# Shaping a nanobody's interface with an actinomycete carrier domain-containing protein

Target, a carrier domain-containing protein from Actinomycetes (possibly a single domain): MDHTDGVVLAAIRAHATAILPDLAPADIVPERTLAELGLNSVDRSEVVTNVMDDLDVLVPITEFRQAMPVAELVVLFERYR

Starting binder, a 122-residue nanobody: EVQLVESGGGVVQPGGSLRLSCAASGFTFSNDFVYWYRQAAGIERELIASILLGDKTIYVDSVKGRFTISRDNSENTMYLQMNSLRAEDTGLYYCARARGFSDDDEPPELYWGQGTLVTVSS

The predicted pose of the binder on its target:
Amino acid sequence: MDHTDGVVLAAIRAHATAILPDLAPADIVPERTLAELGLNSVDRSEVVTNVMDDLDVLVPITEFRQAMPVAELVVLFERYR
Amino acid sequence: EVQLVESGGGVVQPGGSLRLSCAASGFTFSNDFVYWYRQAAGIERELIASILLGDKTIYVDSVKGRFTISRDNSENTMYLQMNSLRAEDTGLYYCARARGFSDDDEPPELYWGQGTLVTVSS
């Protein structure tokens, strides 16, 4: 395992739940997308920005697609670490 | 329409400094993701620095500690201060802009300037 289920996932969960406080971290499972969890386009931009900031990782915004499952987001962030 | 115009490139010796500017029209930098990319001969453009939402700056490792990205929203201009330049920093430098996510399925698109050439030669 090359770190995909640790630090990045925790950062995604922390920032998503900060925006939607009724969302439990356990609801943010690898196979769901942020949109399916109720985050709108502005919310999703904020989450990925905050994760980049937390991890000091620069990912081009064009790498992100609207329908990316959380597992794919984790892999993407790990690729640019 | 969105336009980006880079300037400030030139020829400099190793260890020298340059400050690049990127003037924007058709949008404001404060609401978008903004970037500096560079392209050396024979290589694809590489992302080197960004200003994220909330004015946090992030850099790739090869430029950390040497380059500083900033913006002046009153002049709608972004800057790249480049210090301790090395021969491998030679290339065409582009500023770029992308909007964040939309409710469409399409990924965000980058808009580019024409680039400004930086040559670091001994």

The site comprises a target helix running from Ser41 to Asp53 and the following stretch, which presents hydrophobic Leu58, Ile61 and Phe64. The binder meets it with framework residues and its three binding loops, CDR1, CDR2 and CDR3. Numbering is sequential along each chain and follows no antibody scheme. All structures and changes in binding are computed, not measured.

## The base of CDR3

Round 1. Should the binder carry Ala98Val + Gly100Pro, its predicted affinity holds steady. Both original residues only graze the target. Their replacements rest against target Ile61, and Pro100 adds a backbone hydrogen bond to target Gln66. Losses may offset these gains: binder Ile58 leaves target Asp56, and binder Phe101 loses its hydrogen bond to target Ser45. The starting design remains the running best.

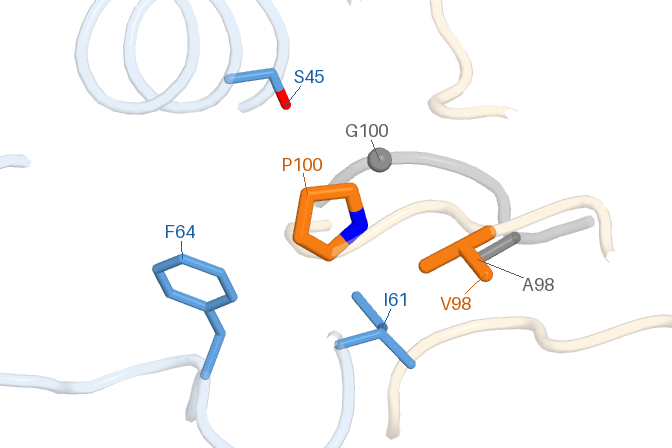
Ala98Val + Gly100Pro near target Ser45, Ile61 and Phe64, with old side chains gray, new ones orange and target residues blue. The close-ups each come from a single predicted structure, whose polar contacts are dashed; a bond that most other predictions lack is treated as absent in the text.

Round 2. As for Gly100Arg, the binder is predicted to bind about as well as before. Glycine brushes target Ser45, and arginine only skims Ser45 and Val42, apparently finding no partner for its charge. The edit is dropped.

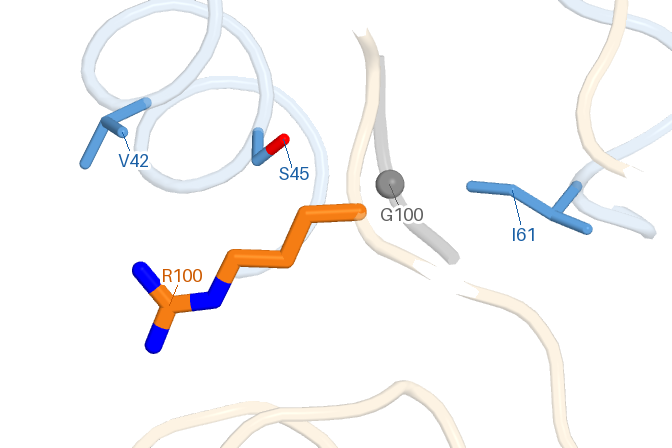
Gly100Arg near target Val42, Ser45 and Ile61.

## Across the three loops

Round 3. Judged against the running best, the Ser50Arg + Pro108Arg variant's predicted hold is far looser. Originally, Ser50 touches target Leu58 and Pro108 touches target Ile61. The variant cannot be placed reliably, perhaps because long, charged side chains suit these hydrophobic surfaces poorly.

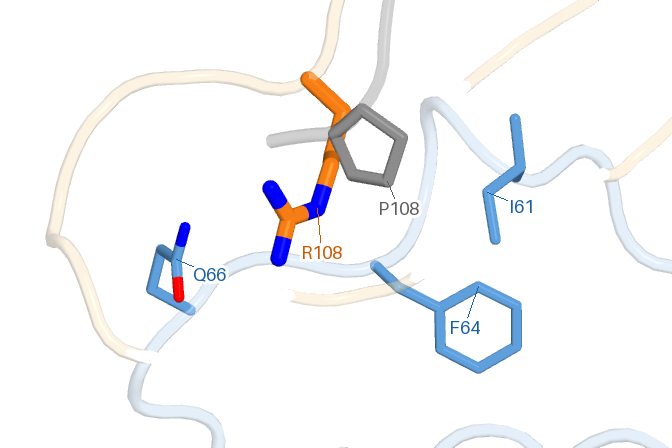
Pro108Arg near target Ile61, Phe64 and Gln66.

Round 4. Lys56Tyr + Asp105His likely makes a much poorer binder, with no dependable modelled arrangement. Tyrosine cannot reproduce Lys56's salt bridge to target Asp53, while histidine might disturb the loop where Asp105's backbone bonds to target Gln66. Either edit could be responsible.

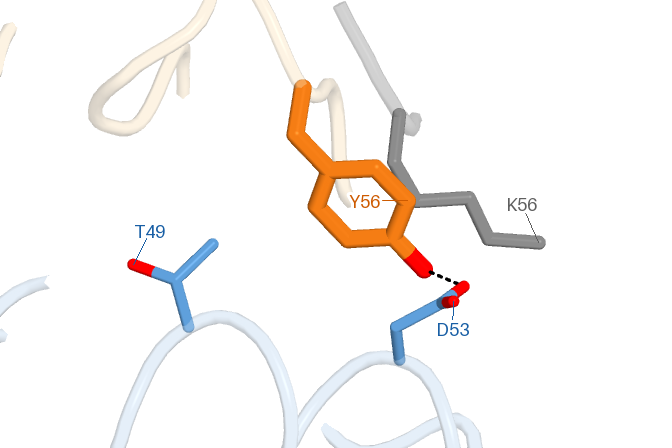
Lys56Tyr near target Thr49 and Asp53.

Round 5. Predicted binding under Leu110Phe is preserved. Both side chains lie against target Thr62, suggesting that either hydrophobic shape serves. Binder Asp103 gains a hydrogen bond to target Ser41 without evident benefit, and the edit is not kept.

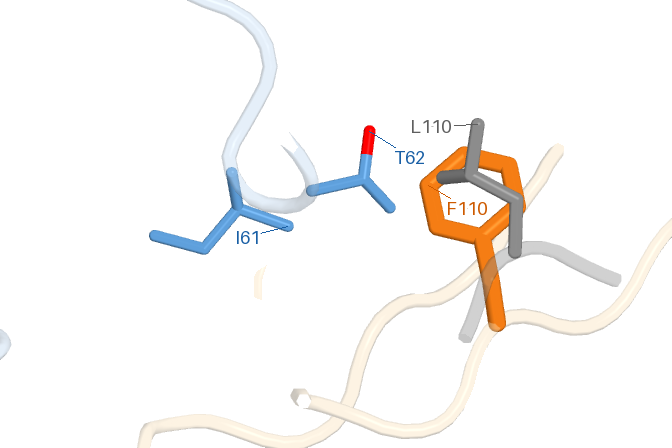
Leu110Phe near target Ile61 and Thr62.

Round 6. Phe101Thr + Asp105Thr brings a probable impairment. Phe101 nestles among target Ser41, Arg44, Ser45, Val48 and Phe64, a space that small, polar threonine may underfill. The variant's placement is uncertain, however, and Asp105's backbone bond to target Gln66 may also suffer.

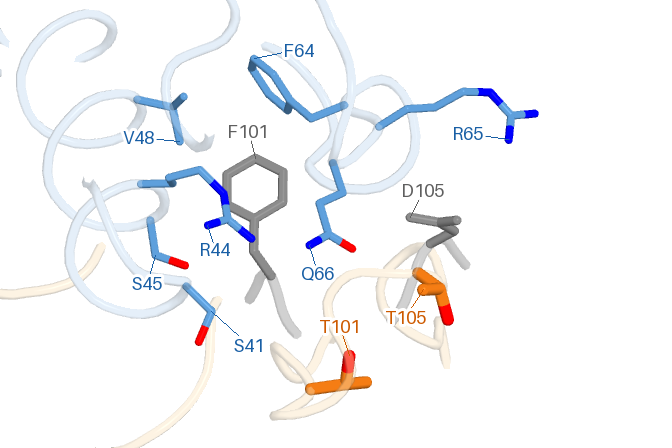
Phe101Thr + Asp105Thr, laid onto the earlier pose, near target Arg44, Val48, Phe64 and Gln66.

Round 7. Should the binder carry Tyr35Trp + Lys56Tyr, its predicted affinity falls sharply, and no convincing complex emerges. Tryptophan adds bulk and lacks the hydroxyl with which Tyr35 bonds to target Ile61's backbone. Lys56Tyr again removes the charge facing target Asp53, making it a suspect, although it is not tested alone.

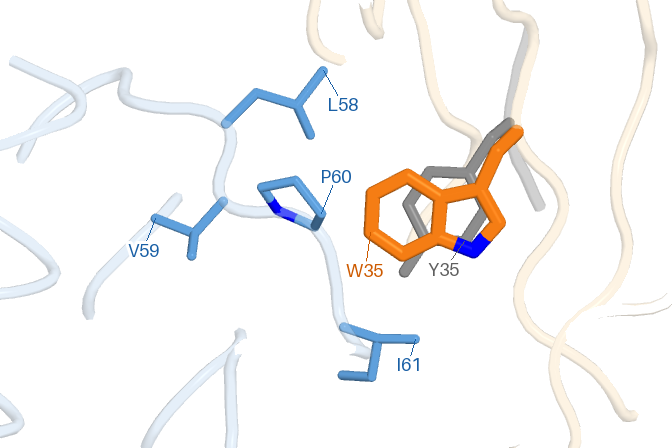
Tyr35Trp near target Leu58, Val59, Pro60 and Ile61.

Round 8. As for Ser50Leu + Pro108Gly, the binder is predicted to bind worse, and its new contacts are unresolved. Leucine may crowd serine's place beside target Leu58, while glycine removes the ring touching target Ile61 and may loosen CDR3. The starting design still leads.

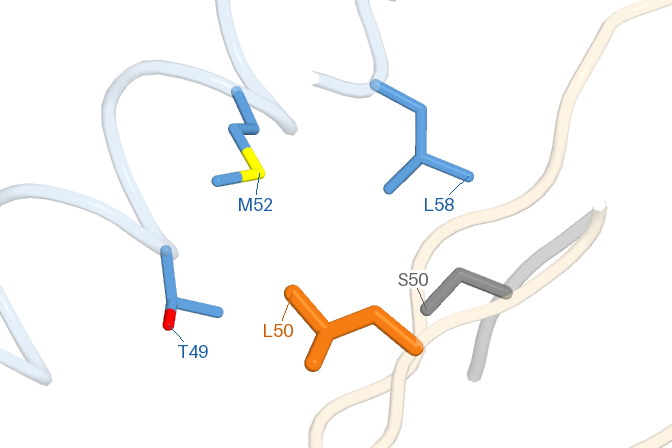
Ser50Leu near target Thr49, Met52 and Leu58.

## Around target Val48 and Phe64

Round 9. Judged against the running best, the Tyr35Leu + Phe101Leu variant's predicted hold is firmer. Leu35 gives up tyrosine's contacts with target Ile61. Leu101 keeps target Arg44, Ser45, Val48 and Phe64, trading Ser41 for Ile61. Binder Asp103 gains a hydrogen bond to target Ser41, and binder Asp105 one to target Ala67's backbone. Branched leucine may seat CDR3 better, but neither edit can take sole credit. Both are carried forward.

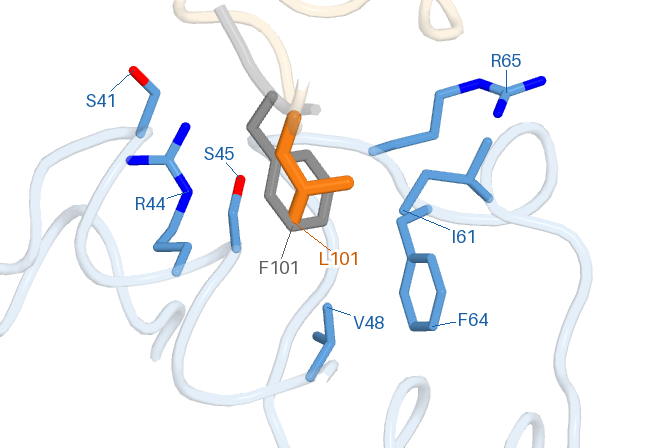
Phe101Leu near target Arg44, Ser45, Val48, Ile61 and Phe64.

Round 10. Ser102Trp + Leu110Ser likely makes a far poorer binder, one that cannot be positioned with confidence. Ser102's backbone bonds to target Arg44, a close approach that tryptophan may obstruct. Serine at 110 also sheds the hydrophobic bulk that meets target Thr62.

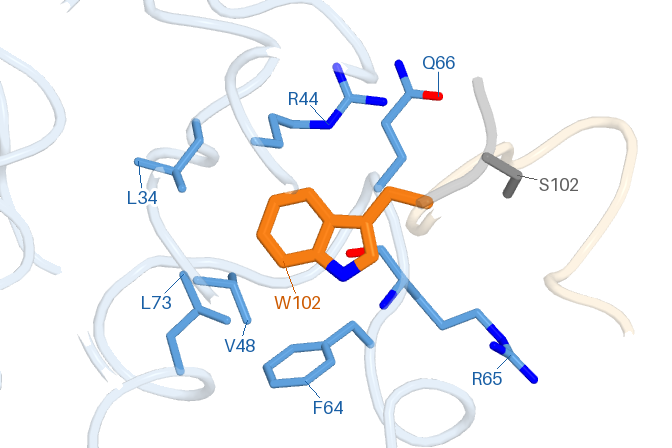
Ser102Trp near target Arg44, Val48, Phe64 and Gln66.

## From target Asp53 to Thr62

Round 11. Predicted binding under Val34Leu + Ile58Ala is greatly improved. Binder position 34 makes no lasting target contact before or after, and Ala58 touches target Leu58, as isoleucine does in the running best. Binder Phe33 regains target Ser45 and binder Lys64 bonds to target Asp56's backbone, while binder Leu101 leaves target Ile61. Alanine may allow a closer fit, or Leu34 may adjust the loops from within. Both edits are kept.

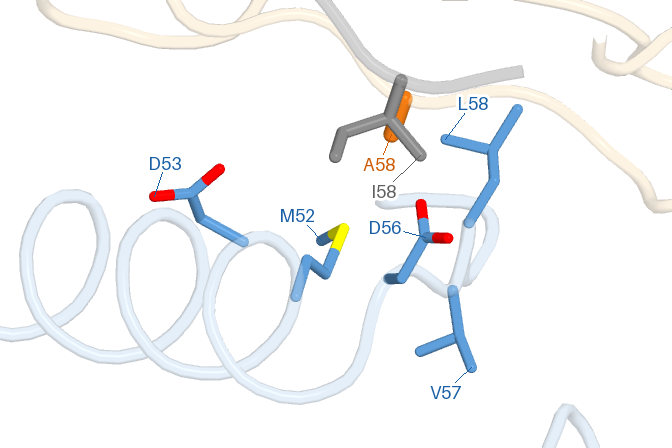
Ile58Ala near target Met52, Asp56 and Leu58.

Round 12. Leu110Lys brings a probable large impairment. Lysine abandons leucine's contact with target Thr62, and binder Ser102, Asp103 and Asp105 lose hydrogen bonds to target Arg44, Ser41 and Ala67, respectively. This single edit suggests that a hydrophobic residue at 110 steadies much of CDR3.

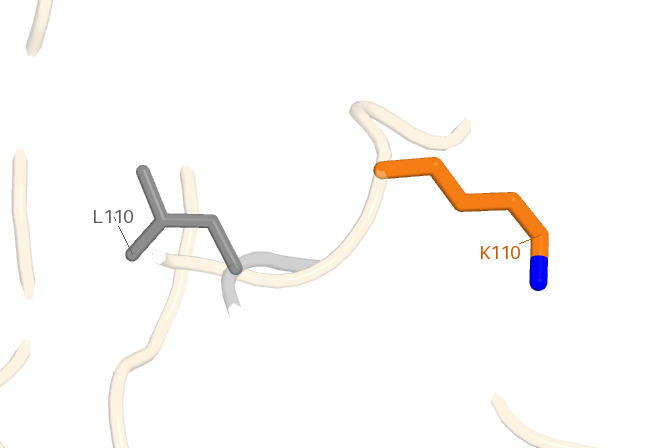
Leu110Lys, with the old binder laid onto the new pose and no target residue near enough to draw.

Round 13. Should the binder carry Ala58Lys + Asp105Trp, its predicted affinity drops steeply. Lys58 keeps target Leu58 and adds salt bridges to target Asp53 and Asp56. Trp105, however, loses the bond to target Ala67, while binder Asp103, Pro107 and Pro108 lose contacts with target Ser41, Arg65 and Ile61. The new charge pairs may fail to repay a disrupted CDR3, or lysine's bulk may itself be costly.

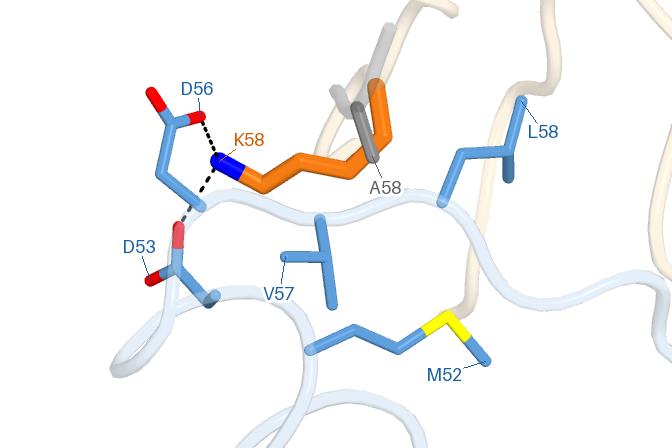
Ala58Lys near target Asp53, Asp56 and Leu58.

## Along the target helix

Round 14. As for Gly54Phe, the binder is predicted to bind better. Glycine has no consistent contact, whereas the aromatic ring lies against target Glu46 and Thr49, plausibly covering their nonpolar carbons. Binder Lys56 recovers the salt bridge to target Asp53 seen in the starting design, and binder Asp103 settles against target Ser41. The edit is carried forward.

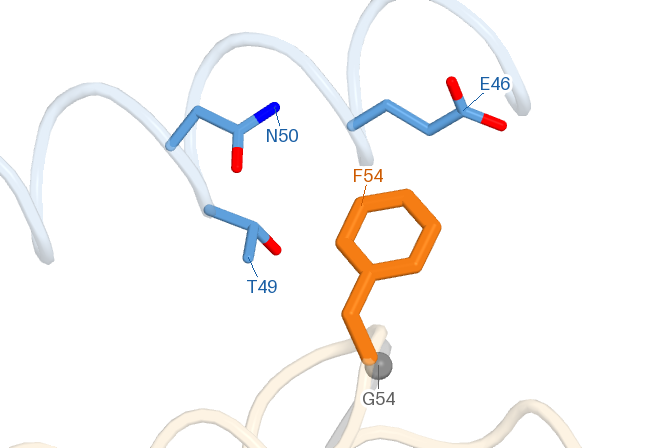
Gly54Phe near target Glu46, Thr49 and Asn50.

Round 15. Judged against the running best, the Leu53Tyr + Ser102Glu variant's predicted hold is looser. Tyr53 retains leucine's contacts with target Ser45, Glu46 and Thr49 and adds a backbone hydrogen bond to Thr49. Glu102 keeps the backbone bond to target Arg44. These contacts do not explain the decline.

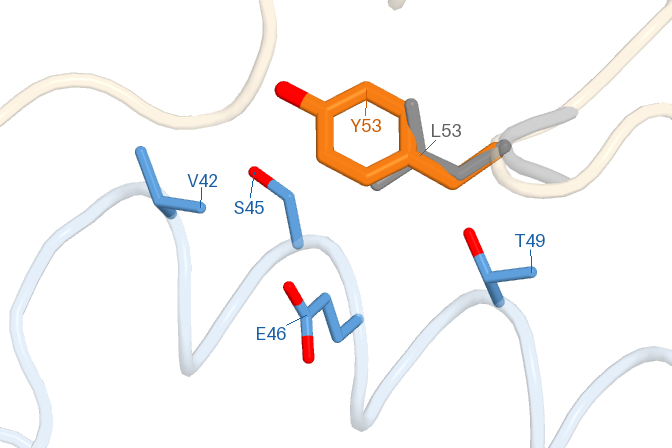
Leu53Tyr near target Ser45, Glu46 and Thr49.

Round 16. Phe33Pro + Leu110Glu likely makes a much poorer binder, without a trustworthy bound structure. Proline removes the aromatic ring spanning target Ser45 and Ile61 and may distort CDR1. Glutamate puts a charge where leucine meets target Thr62, echoing round 12.

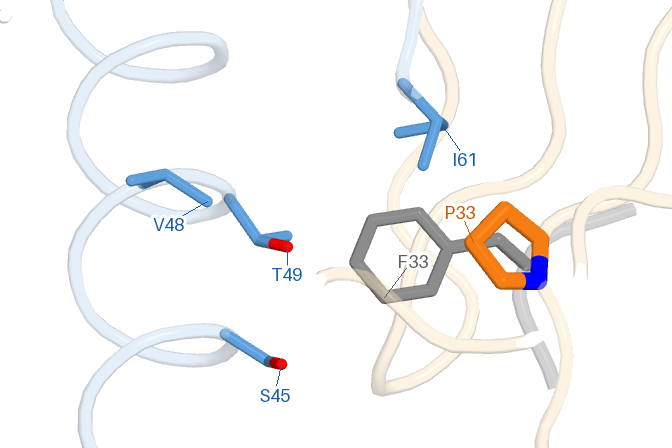
Phe33Pro near target Ser45, Val48, Thr49 and Ile61.

Round 17. Predicted binding under Leu101Ser + Ser102Arg is severely impaired. Ser101 merely brushes target Ser41 and Ser45, forfeiting leucine's hydrophobic contacts with Val48 and Phe64. Arg102 only grazes target Ser41 and loses the backbone bond to target Arg44. An emptied hollow and repulsion between the arginines are both plausible causes.

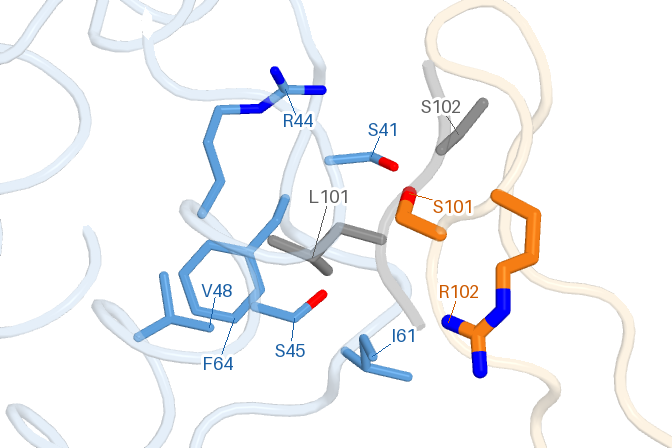
Leu101Ser + Ser102Arg near target Ser41, Arg44, Val48 and Phe64.

## The whole interface

The best design carries Val34Leu + Tyr35Leu + Gly54Phe + Ile58Ala + Phe101Leu. It is predicted to bind far better than the starting design, through a confidently modelled interface.

Final sequence: EVQLVESGGGVVQPGGSLRLSCAASGFTFSNDFLLWYRQAAGIERELIASILLFDKTAYVDSVKGRFTISRDNSENTMYLQMNSLRAEDTGLYYCARARGLSDDDEPPELYWGQGTLVTVSS

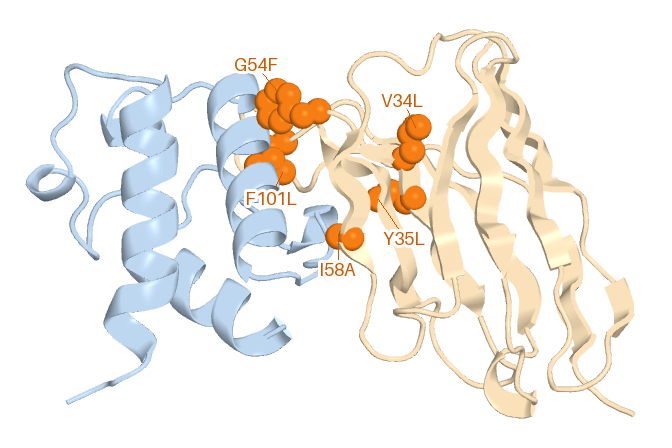
The final complex, with the target pale blue, the binder pale orange and side chains that differ from the start as orange spheres.

In CDR3, the predictions favor hydrophobic anchors: leucine at 101 against target Val48 and Phe64, and leucine or phenylalanine at 110 against target Thr62. Between them, small or acidic binder residues at 102 to 105 hydrogen-bond to target Ser41, Arg44, Gln66 and Ala67, and binder Pro108 meets target Ile61.

Along the helix, they favor a hydrophobic cover of binder Phe33, Leu52, Leu53 and Phe54. Beyond it, binder Lys56 and Lys64 supply positive charge for target Asp53 and Asp56, while binder Leu47 and a small Ala58 meet target Leu58.

The clearest thing to avoid is lysine at binder position 110. Paired edits also argue, less certainly, against other polar residues at 110 or 101, larger ones at 50 or 102, and replacing Phe33, Lys56, Asp105 or Pro108.